Student: The target is an excisionase family DNA binding protein from Streptomycetaceae: MATKEQATNNEFMSPKELAELLGLPLSSVYGFNAEGTAPRRVRLGRHIRYRRADVEAWLDRHVVDGGAK

The starting design is an 80-residue minibinder: SRERDRDLADMLREDLGDKNADRLERQVRDLILSGASKEAVKDFVKRSLLRLSKNLRTASEKTMDALGDAVFMYVKRKLQ

Folding the sequences together gives this model.
Amino acid sequence: MATKEQATNNEFMSPKELAELLGLPLSSVYGFNAEGTAPRRVRLGRHIRYRRADVEAWLDRHVVDGGAK
Amino acid sequence: SRERDRDLADMLREDLGDKNADRLERQVRDLILSGASKEAVKDFVKRSLLRLSKNLRTASEKTMDALGDAVFMYVKRKLQ
Repeated sequence: MATKEQATNNEFMSPKELAELLGLPLSSVYGFNAEGTAPRRVRLGRHIRYRRADVEAWLDRHVVDGGAK
Repeated sequence: SRERDRDLADMLREDLGDKNADRLERQVRDLILSGASKEAVKDFVKRSLLRLSKNLRTASEKTMDALGDAVFMYVKRKLQ
């Protein structure tokens, strides 16, 4: 069951899947949404999803450089 | 905003399940119609969410306040 689903590569991830990707609790994704700092979302009916490309762009904006850039 | 409130309500429904979400929305509606203050309703929502979702036990006070506000506003708008 889980093995075949793990092999599926989706362009979309759920809020729970986003939290897992980030290594954060789901409550952090709620926080991002509450503060307006979440990745761009897609609404599929009553489900909130995140496109992989939008998450990647969002991550790029949250990179904290420790060097001389 | 109305979109943020809807997004949060939809995320909560997926987290809590339809049965729990429907019950919470009914309880909030009843409180609003009985004349409870926004702050009293928000407090009720926050306590309910902590009982219903272990995922929210690590949420910050700011996040919980925003969730309370979102549920209040979401339900209030549906009364119109």

Where do they meet?

Tutor: Mostly along the binder's first helix. The target offers a basic patch of R41, R43, R46 and R49 around I48, and a largely uncharged surface around Y30. Binder D7 and E14 pair with arginines, M11 reaches both I48 and Y30, and binder L12, D15, L56, T63 and L67 gather around that tyrosine. All structures and effects here come from computation, not experiment.

Student: Would D10Y+A21W leave binding unaffected?

Tutor: No, predicted binding rises, and this becomes the working design. Binder D10 forms a salt bridge with target R43 and touches R46. Tyrosine gives up the charge but lies against both arginines and reaches I48, plausibly because a ring suits their flat ends and nonpolar stems. Binder position 21 has no lasting target contact either way, though a contribution from it can't be excluded.

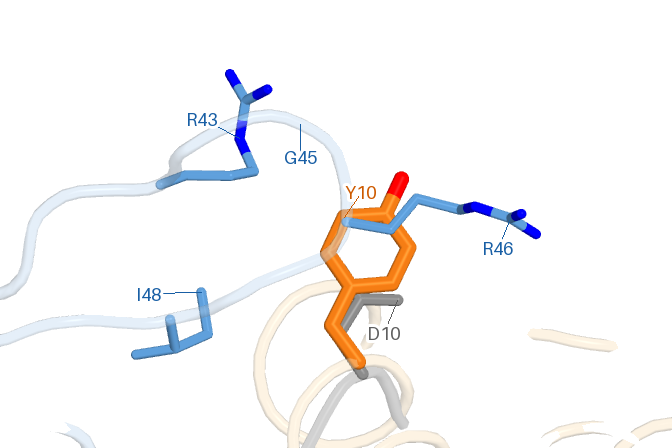
D10Y, with the old side chain gray, the new one orange, and target R43, G45, R46 and I48 blue. Here and below, any dashes link polar atoms that lie close in one sampled model; a bond that most other predictions lack is treated as absent in the text.

Student: What's the effect of R6E+T58P?

Tutor: Positive, by prediction, so both mutations are kept. Binder R6 holds a positive charge near target R43, and glutamate turns that likely repulsion into a salt bridge. In the binder's loop, proline trades the threonine's hydrogen bond to target S27 for contact with P25.

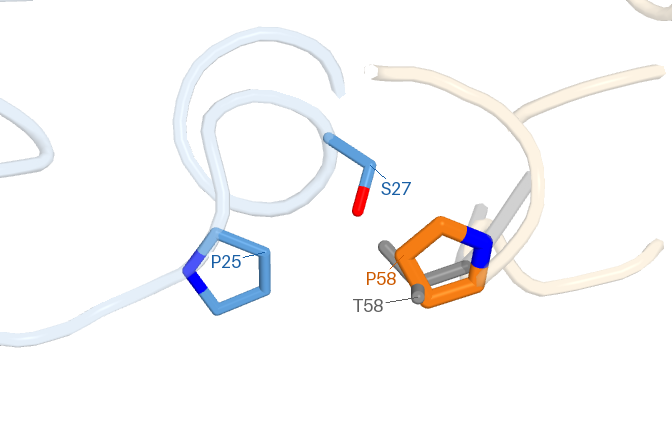
T58P beside target P25 and S27.

Student: Does binding get worse or better with D7E+M11V?

Tutor: Much worse, the prediction says. The longer acid at binder position 7 keeps the salt bridge to target R41 but loses the one to R43. Valine still touches target P15, Y30 and I48, but lacks methionine's contacts with V29 and N33 and its backbone hydrogen bond to Y30. Side-chain length may matter at both positions.

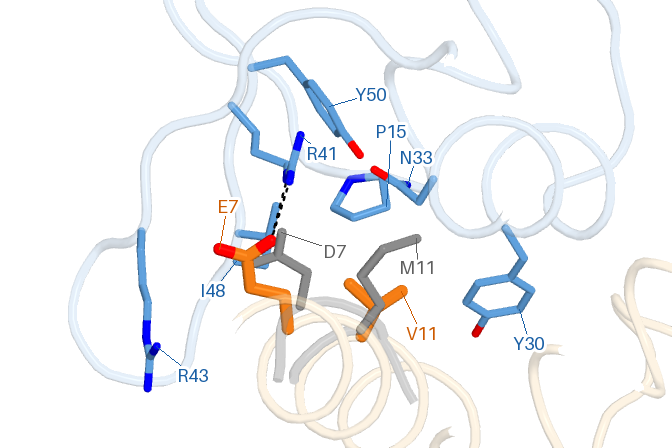
D7E+M11V among target P15, Y30, N33, R41, R43 and I48.

Student: Is it true that R13I+N55D makes no difference?

Tutor: No, modelled binding improves, and this is the new working design. Isoleucine only grazes target R46, but it removes a positive charge from beside it. Binder position 55 rests against target L26 before and after. Both mutations make the binder more negative, which may suit this basic site.

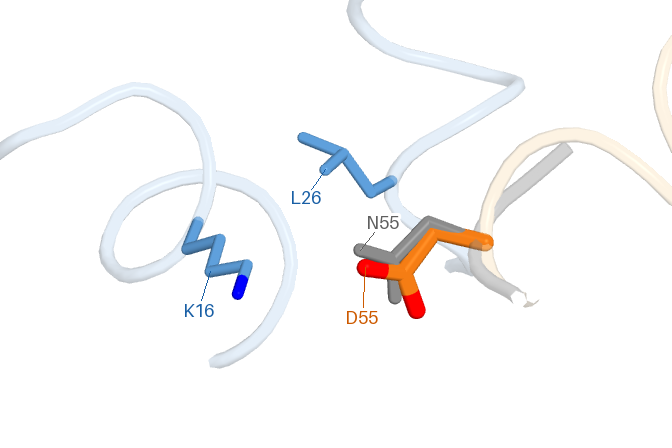
N55D near target K16 and L26.

Student: What does E6L+D7A do to binding?

Tutor: The expected effect is negative. Binder E6 and D7 both pair with target R43, and D7 also with R41. Those salt bridges disappear, although alanine still touches R41 and I48. Nonpolar contact seems a poor substitute for charge here.

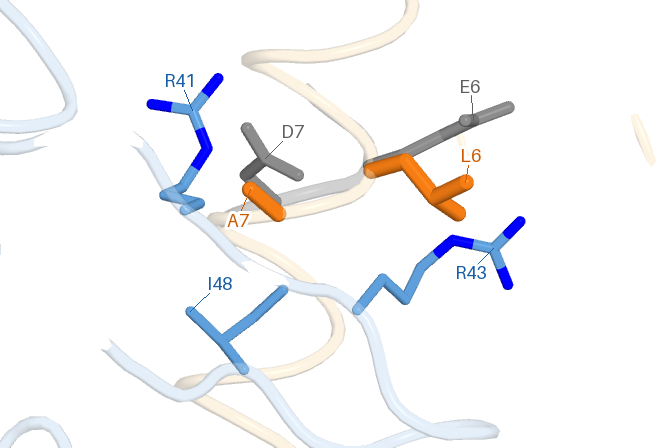
E6L+D7A facing target R41, R43 and I48.

Student: Is Y10L+A59G worse or better?

Tutor: Far worse, as modelled. Leucine retains the tyrosine's contacts with target R46 and I48 but misses R43. Binder position 59 hardly meets target S27 in either form, though glycine could loosen the loop.

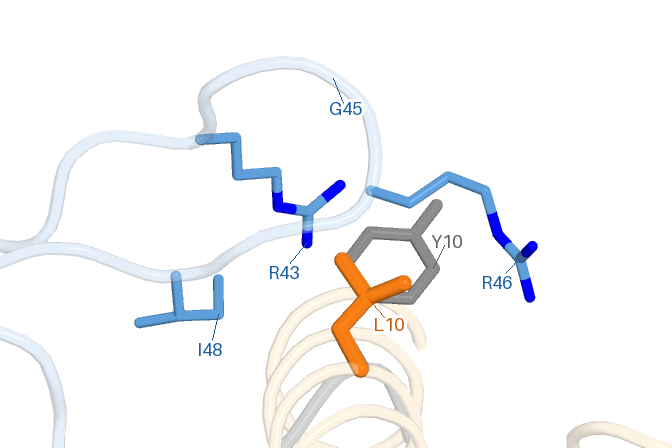
Y10L with target R43, G45, R46 and I48.

Student: Would binding stay the same with R4N+I13R?

Tutor: No, it is predicted to drop. Binder R4 lies against target A34, whereas the shorter asparagine only brushes N33 and A34. Arginine at binder position 13 also restores the like charge beside target R46. Either could be costly.

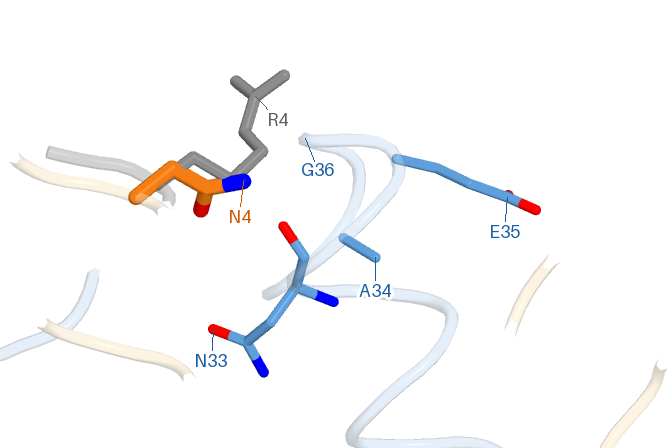
R4N near target N33, A34, E35 and G36.

Student: Briefly, what's the effect of E6Q+E14Q?

Tutor: Strongly negative, by computation. The binder loses the salt bridges from E6 to target R43 and from E14 to target R49. The glutamines still form hydrogen bonds, to R43 and the I48 backbone respectively. Since glutamine is about the size of glutamate, this suggests that the charge itself matters at one or both positions.

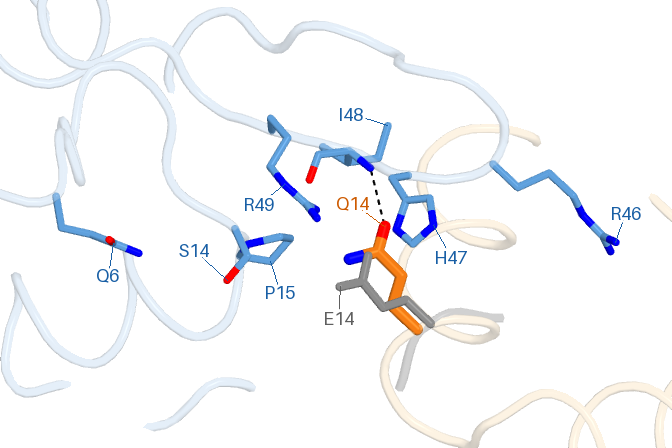
E14Q with target P15, H47, I48 and R49 among its neighbours.

Student: Which way does binding go with Y10D+D18E?

Tutor: Sharply down, in the prediction. Aspartate at binder position 10 regains its salt bridge to target R43, but the ring's contact with I48 goes, and so does binder E6's bridge to R43. The acids may be competing for one arginine. Binder position 18 has no persistent target contact with either side chain.

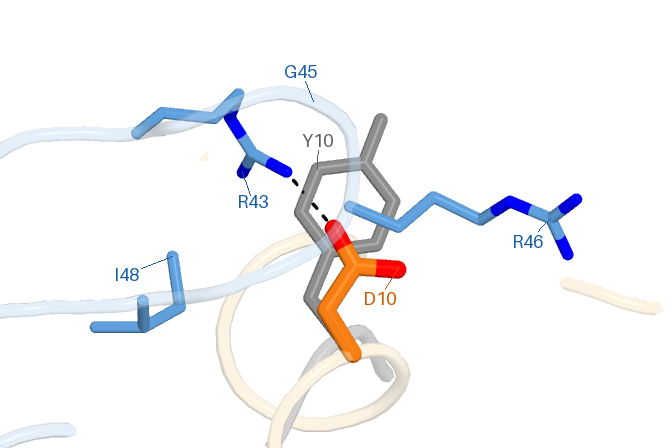
Y10D beside target R43, G45, R46 and I48.

Student: Does L12K+Y74M leave binding as it is?

Tutor: No, predicted binding falls steeply, and no reliable bound arrangement emerges, so the new contacts are unknown. In the working design, L12 sits against target Y30 and Y74 just skims target R46. Putting lysine's charge into the packing around Y30 is a plausible cause.

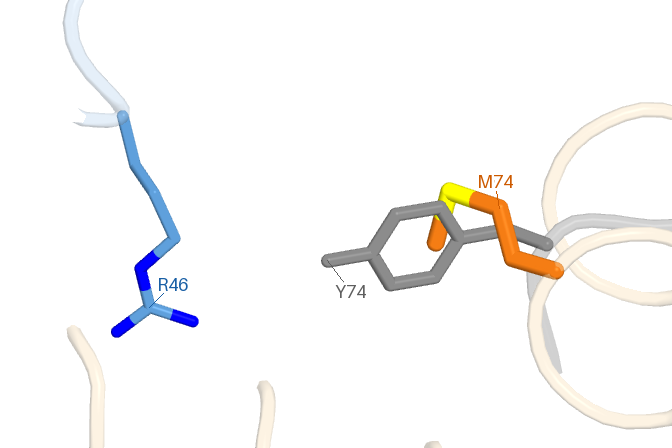
Y74M near target R46, with the variant laid onto the earlier design's pose.

Student: How would you sum up E6D+D55E?

Tutor: Negative for modelled binding, although both charges are preserved. Aspartate at binder position 6 scarcely reaches target R43 and the salt bridge is lost, so it is probably too short. Binder position 55 keeps its contact with target L26.

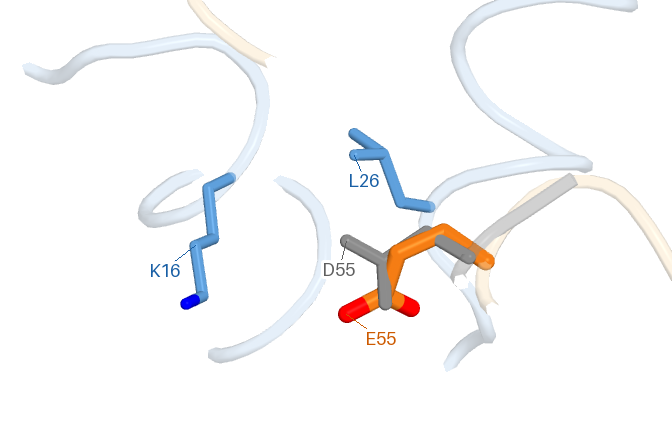
D55E near target K16 and L26.

Student: Does Y10F+L67W make binding worse or better?

Tutor: Worse, by prediction. Phenylalanine meets target R43, R46 and I48 as tyrosine does, and tryptophan keeps the contact with target Y30 while adding a hydrogen bond to its backbone. However, binder L8 loses target A34, and binder M11 loses V29 and its backbone hydrogen bond to Y30. The bulky tryptophan may displace its neighbours, but the missing tyrosine hydroxyl could also matter.

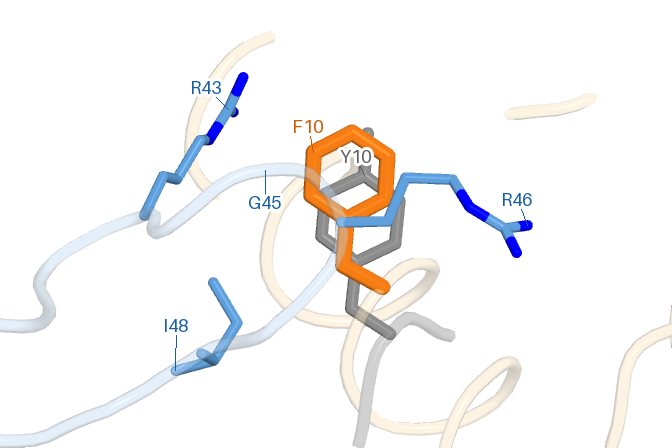
Y10F with target R43, G45, R46 and I48.

Student: Is binding indifferent to R4Y+L67I?

Tutor: No, a large drop is expected. Tyrosine loses the arginine's contact with target A34 and only grazes N33. Isoleucine still meets target Y30, where binder L8 gains packing and D15 loses it. These modest shifts don't fully explain so large a loss.

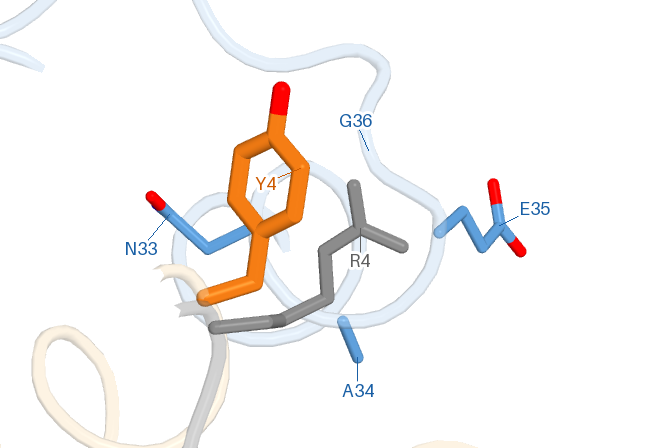
R4Y near target N33, A34, E35 and G36.

Student: What's the effect of R4E+E6Y, in short?

Tutor: Very negative, as computed. Binder position 4 leaves target A34, and its new acid makes only glancing contact with R41 and R43. Tyrosine at binder position 6 forfeits the R43 salt bridge and finds no steady partner. Binder E3 picks up a bridge to R43, apparently without making up the difference.

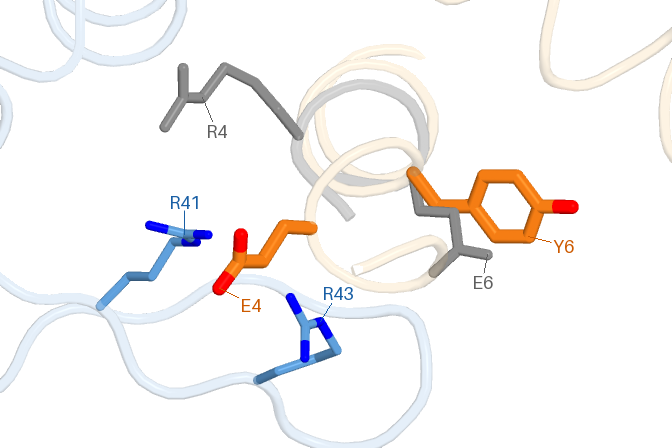
R4E+E6Y near target R41 and R43, with the old binder laid onto the new pose.

Student: Worse or better with E6R+D55N?

Tutor: Worse, according to the model. Both positions return to their starting residues. Arginine again puts a like charge against target R43 in place of a salt bridge, while asparagine keeps the contact with target L26. This fits a preference for acid at one or both positions.

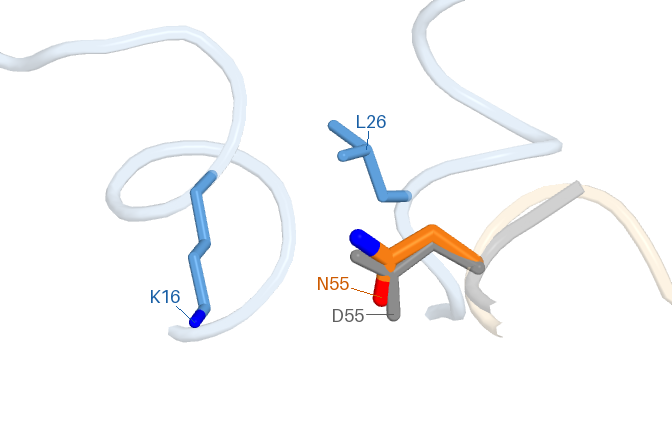
D55N near target K16 and L26.

Student: Would L12E+K62P leave binding unchanged?

Tutor: No, computed binding drops a long way. Glutamate touches target Y30 as leucine does and adds a hydrogen bond, but binder D15 loses both its hydrogen bond and its packing there. Proline removes the lysine's faint contact with target E35 and may disturb the binder's fourth helix.

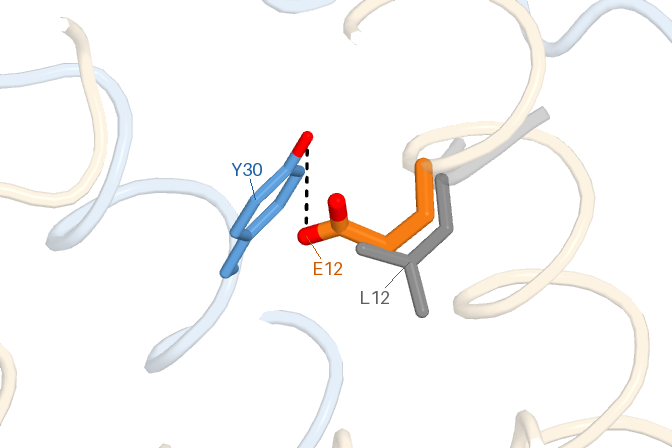
L12E beside target Y30.

Student: And the effect of L12F+E14T or two?

Tutor: Strongly negative, by prediction. Phenylalanine stays against target Y30 and gains a backbone hydrogen bond to it, while binder D15 stops packing there. Threonine touches target P15 and H47 and bonds to the I48 backbone, but lacks glutamate's salt bridge to R49. The new contacts seem not to replace the old ones.

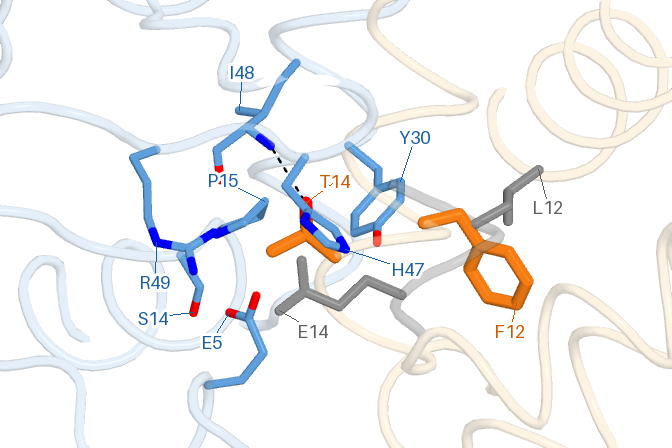
L12F+E14T among target P15, Y30, H47, I48 and R49.

Student: Does binding weaken or strengthen with A59S+T63F?

Tutor: It is predicted to weaken greatly. Serine, like alanine, hardly reaches target S27. Phenylalanine keeps the threonine's contacts with target Y30 and G31 and adds S27, yet binder L8 loses its packing against N33, and D15 against Y30. The ring may be too large for this spot.

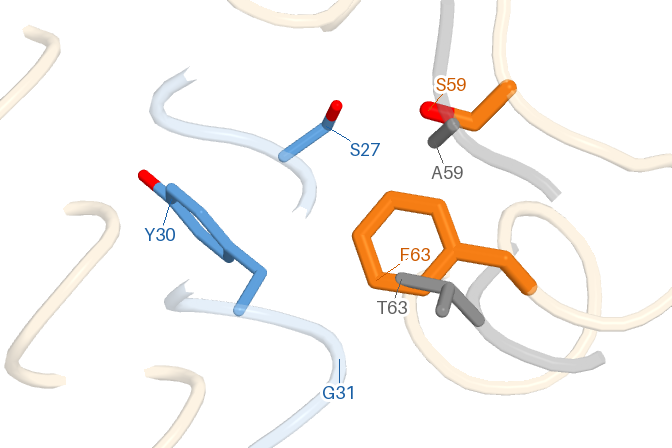
A59S+T63F facing target S27, Y30 and G31.

Student: Is it true that E6N+P58V has no effect?

Tutor: No, modelled binding declines. Asparagine makes only slight contact with target R43, where glutamate forms a salt bridge. Proline and valine both merely skim target P25 and S27 here, so the clearer change in contacts is at binder position 6.

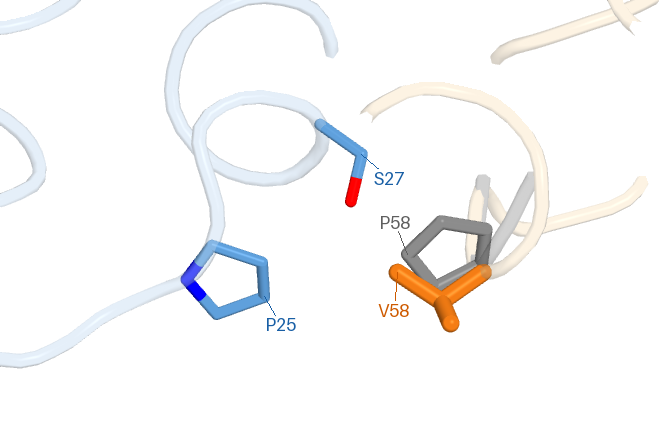
P58V beside target P25 and S27.

Student: Which design comes out best overall?

Tutor: The working design carrying R6E+D10Y+R13I+A21W+N55D+T58P. It is predicted to bind far better than the start, with a confidently modelled interface.

Its sequence is: SRERDEDLAYMLIEDLGDKNWDRLERQVRDLILSGASKEAVKDFVKRSLLRLSKDLRPASEKTMDALGDAVFMYVKRKLQ

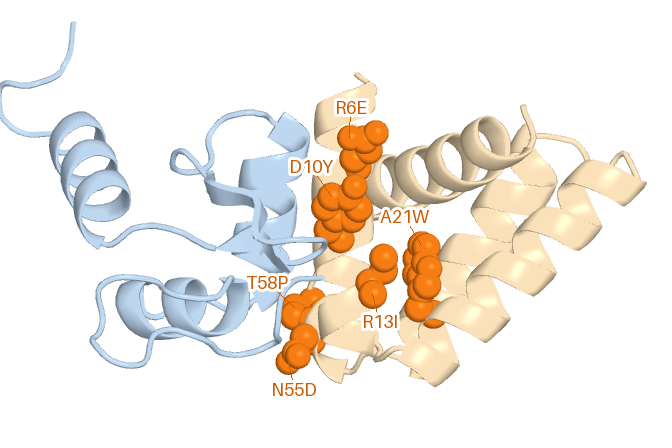
The final complex, with the target pale blue, the binder pale orange, and side chains that differ from the start as orange spheres.

Student: So what does this target want from a binder?

Tutor: The mutations come in pairs, so individual roles are inferred. At the target's basic patch, the predictions favor acids of suitable reach: binder E6 for R43, D7 for R41 and R43, and E14 for R49. They favor tyrosine at binder position 10, lying across target R43, R46 and I48, over aspartate or leucine.

Around target Y30, they favor keeping the binder's long, flexible M11, leucines at 12 and 67, a small T63 and the hydrogen-bonding D15, with R4 and L8 resting against target A34. They disfavor arginine at binder positions 6 and 13, neutralizing or resizing the acids that meet the arginines, a charge at position 12, and bulkier rings crowded around target Y30.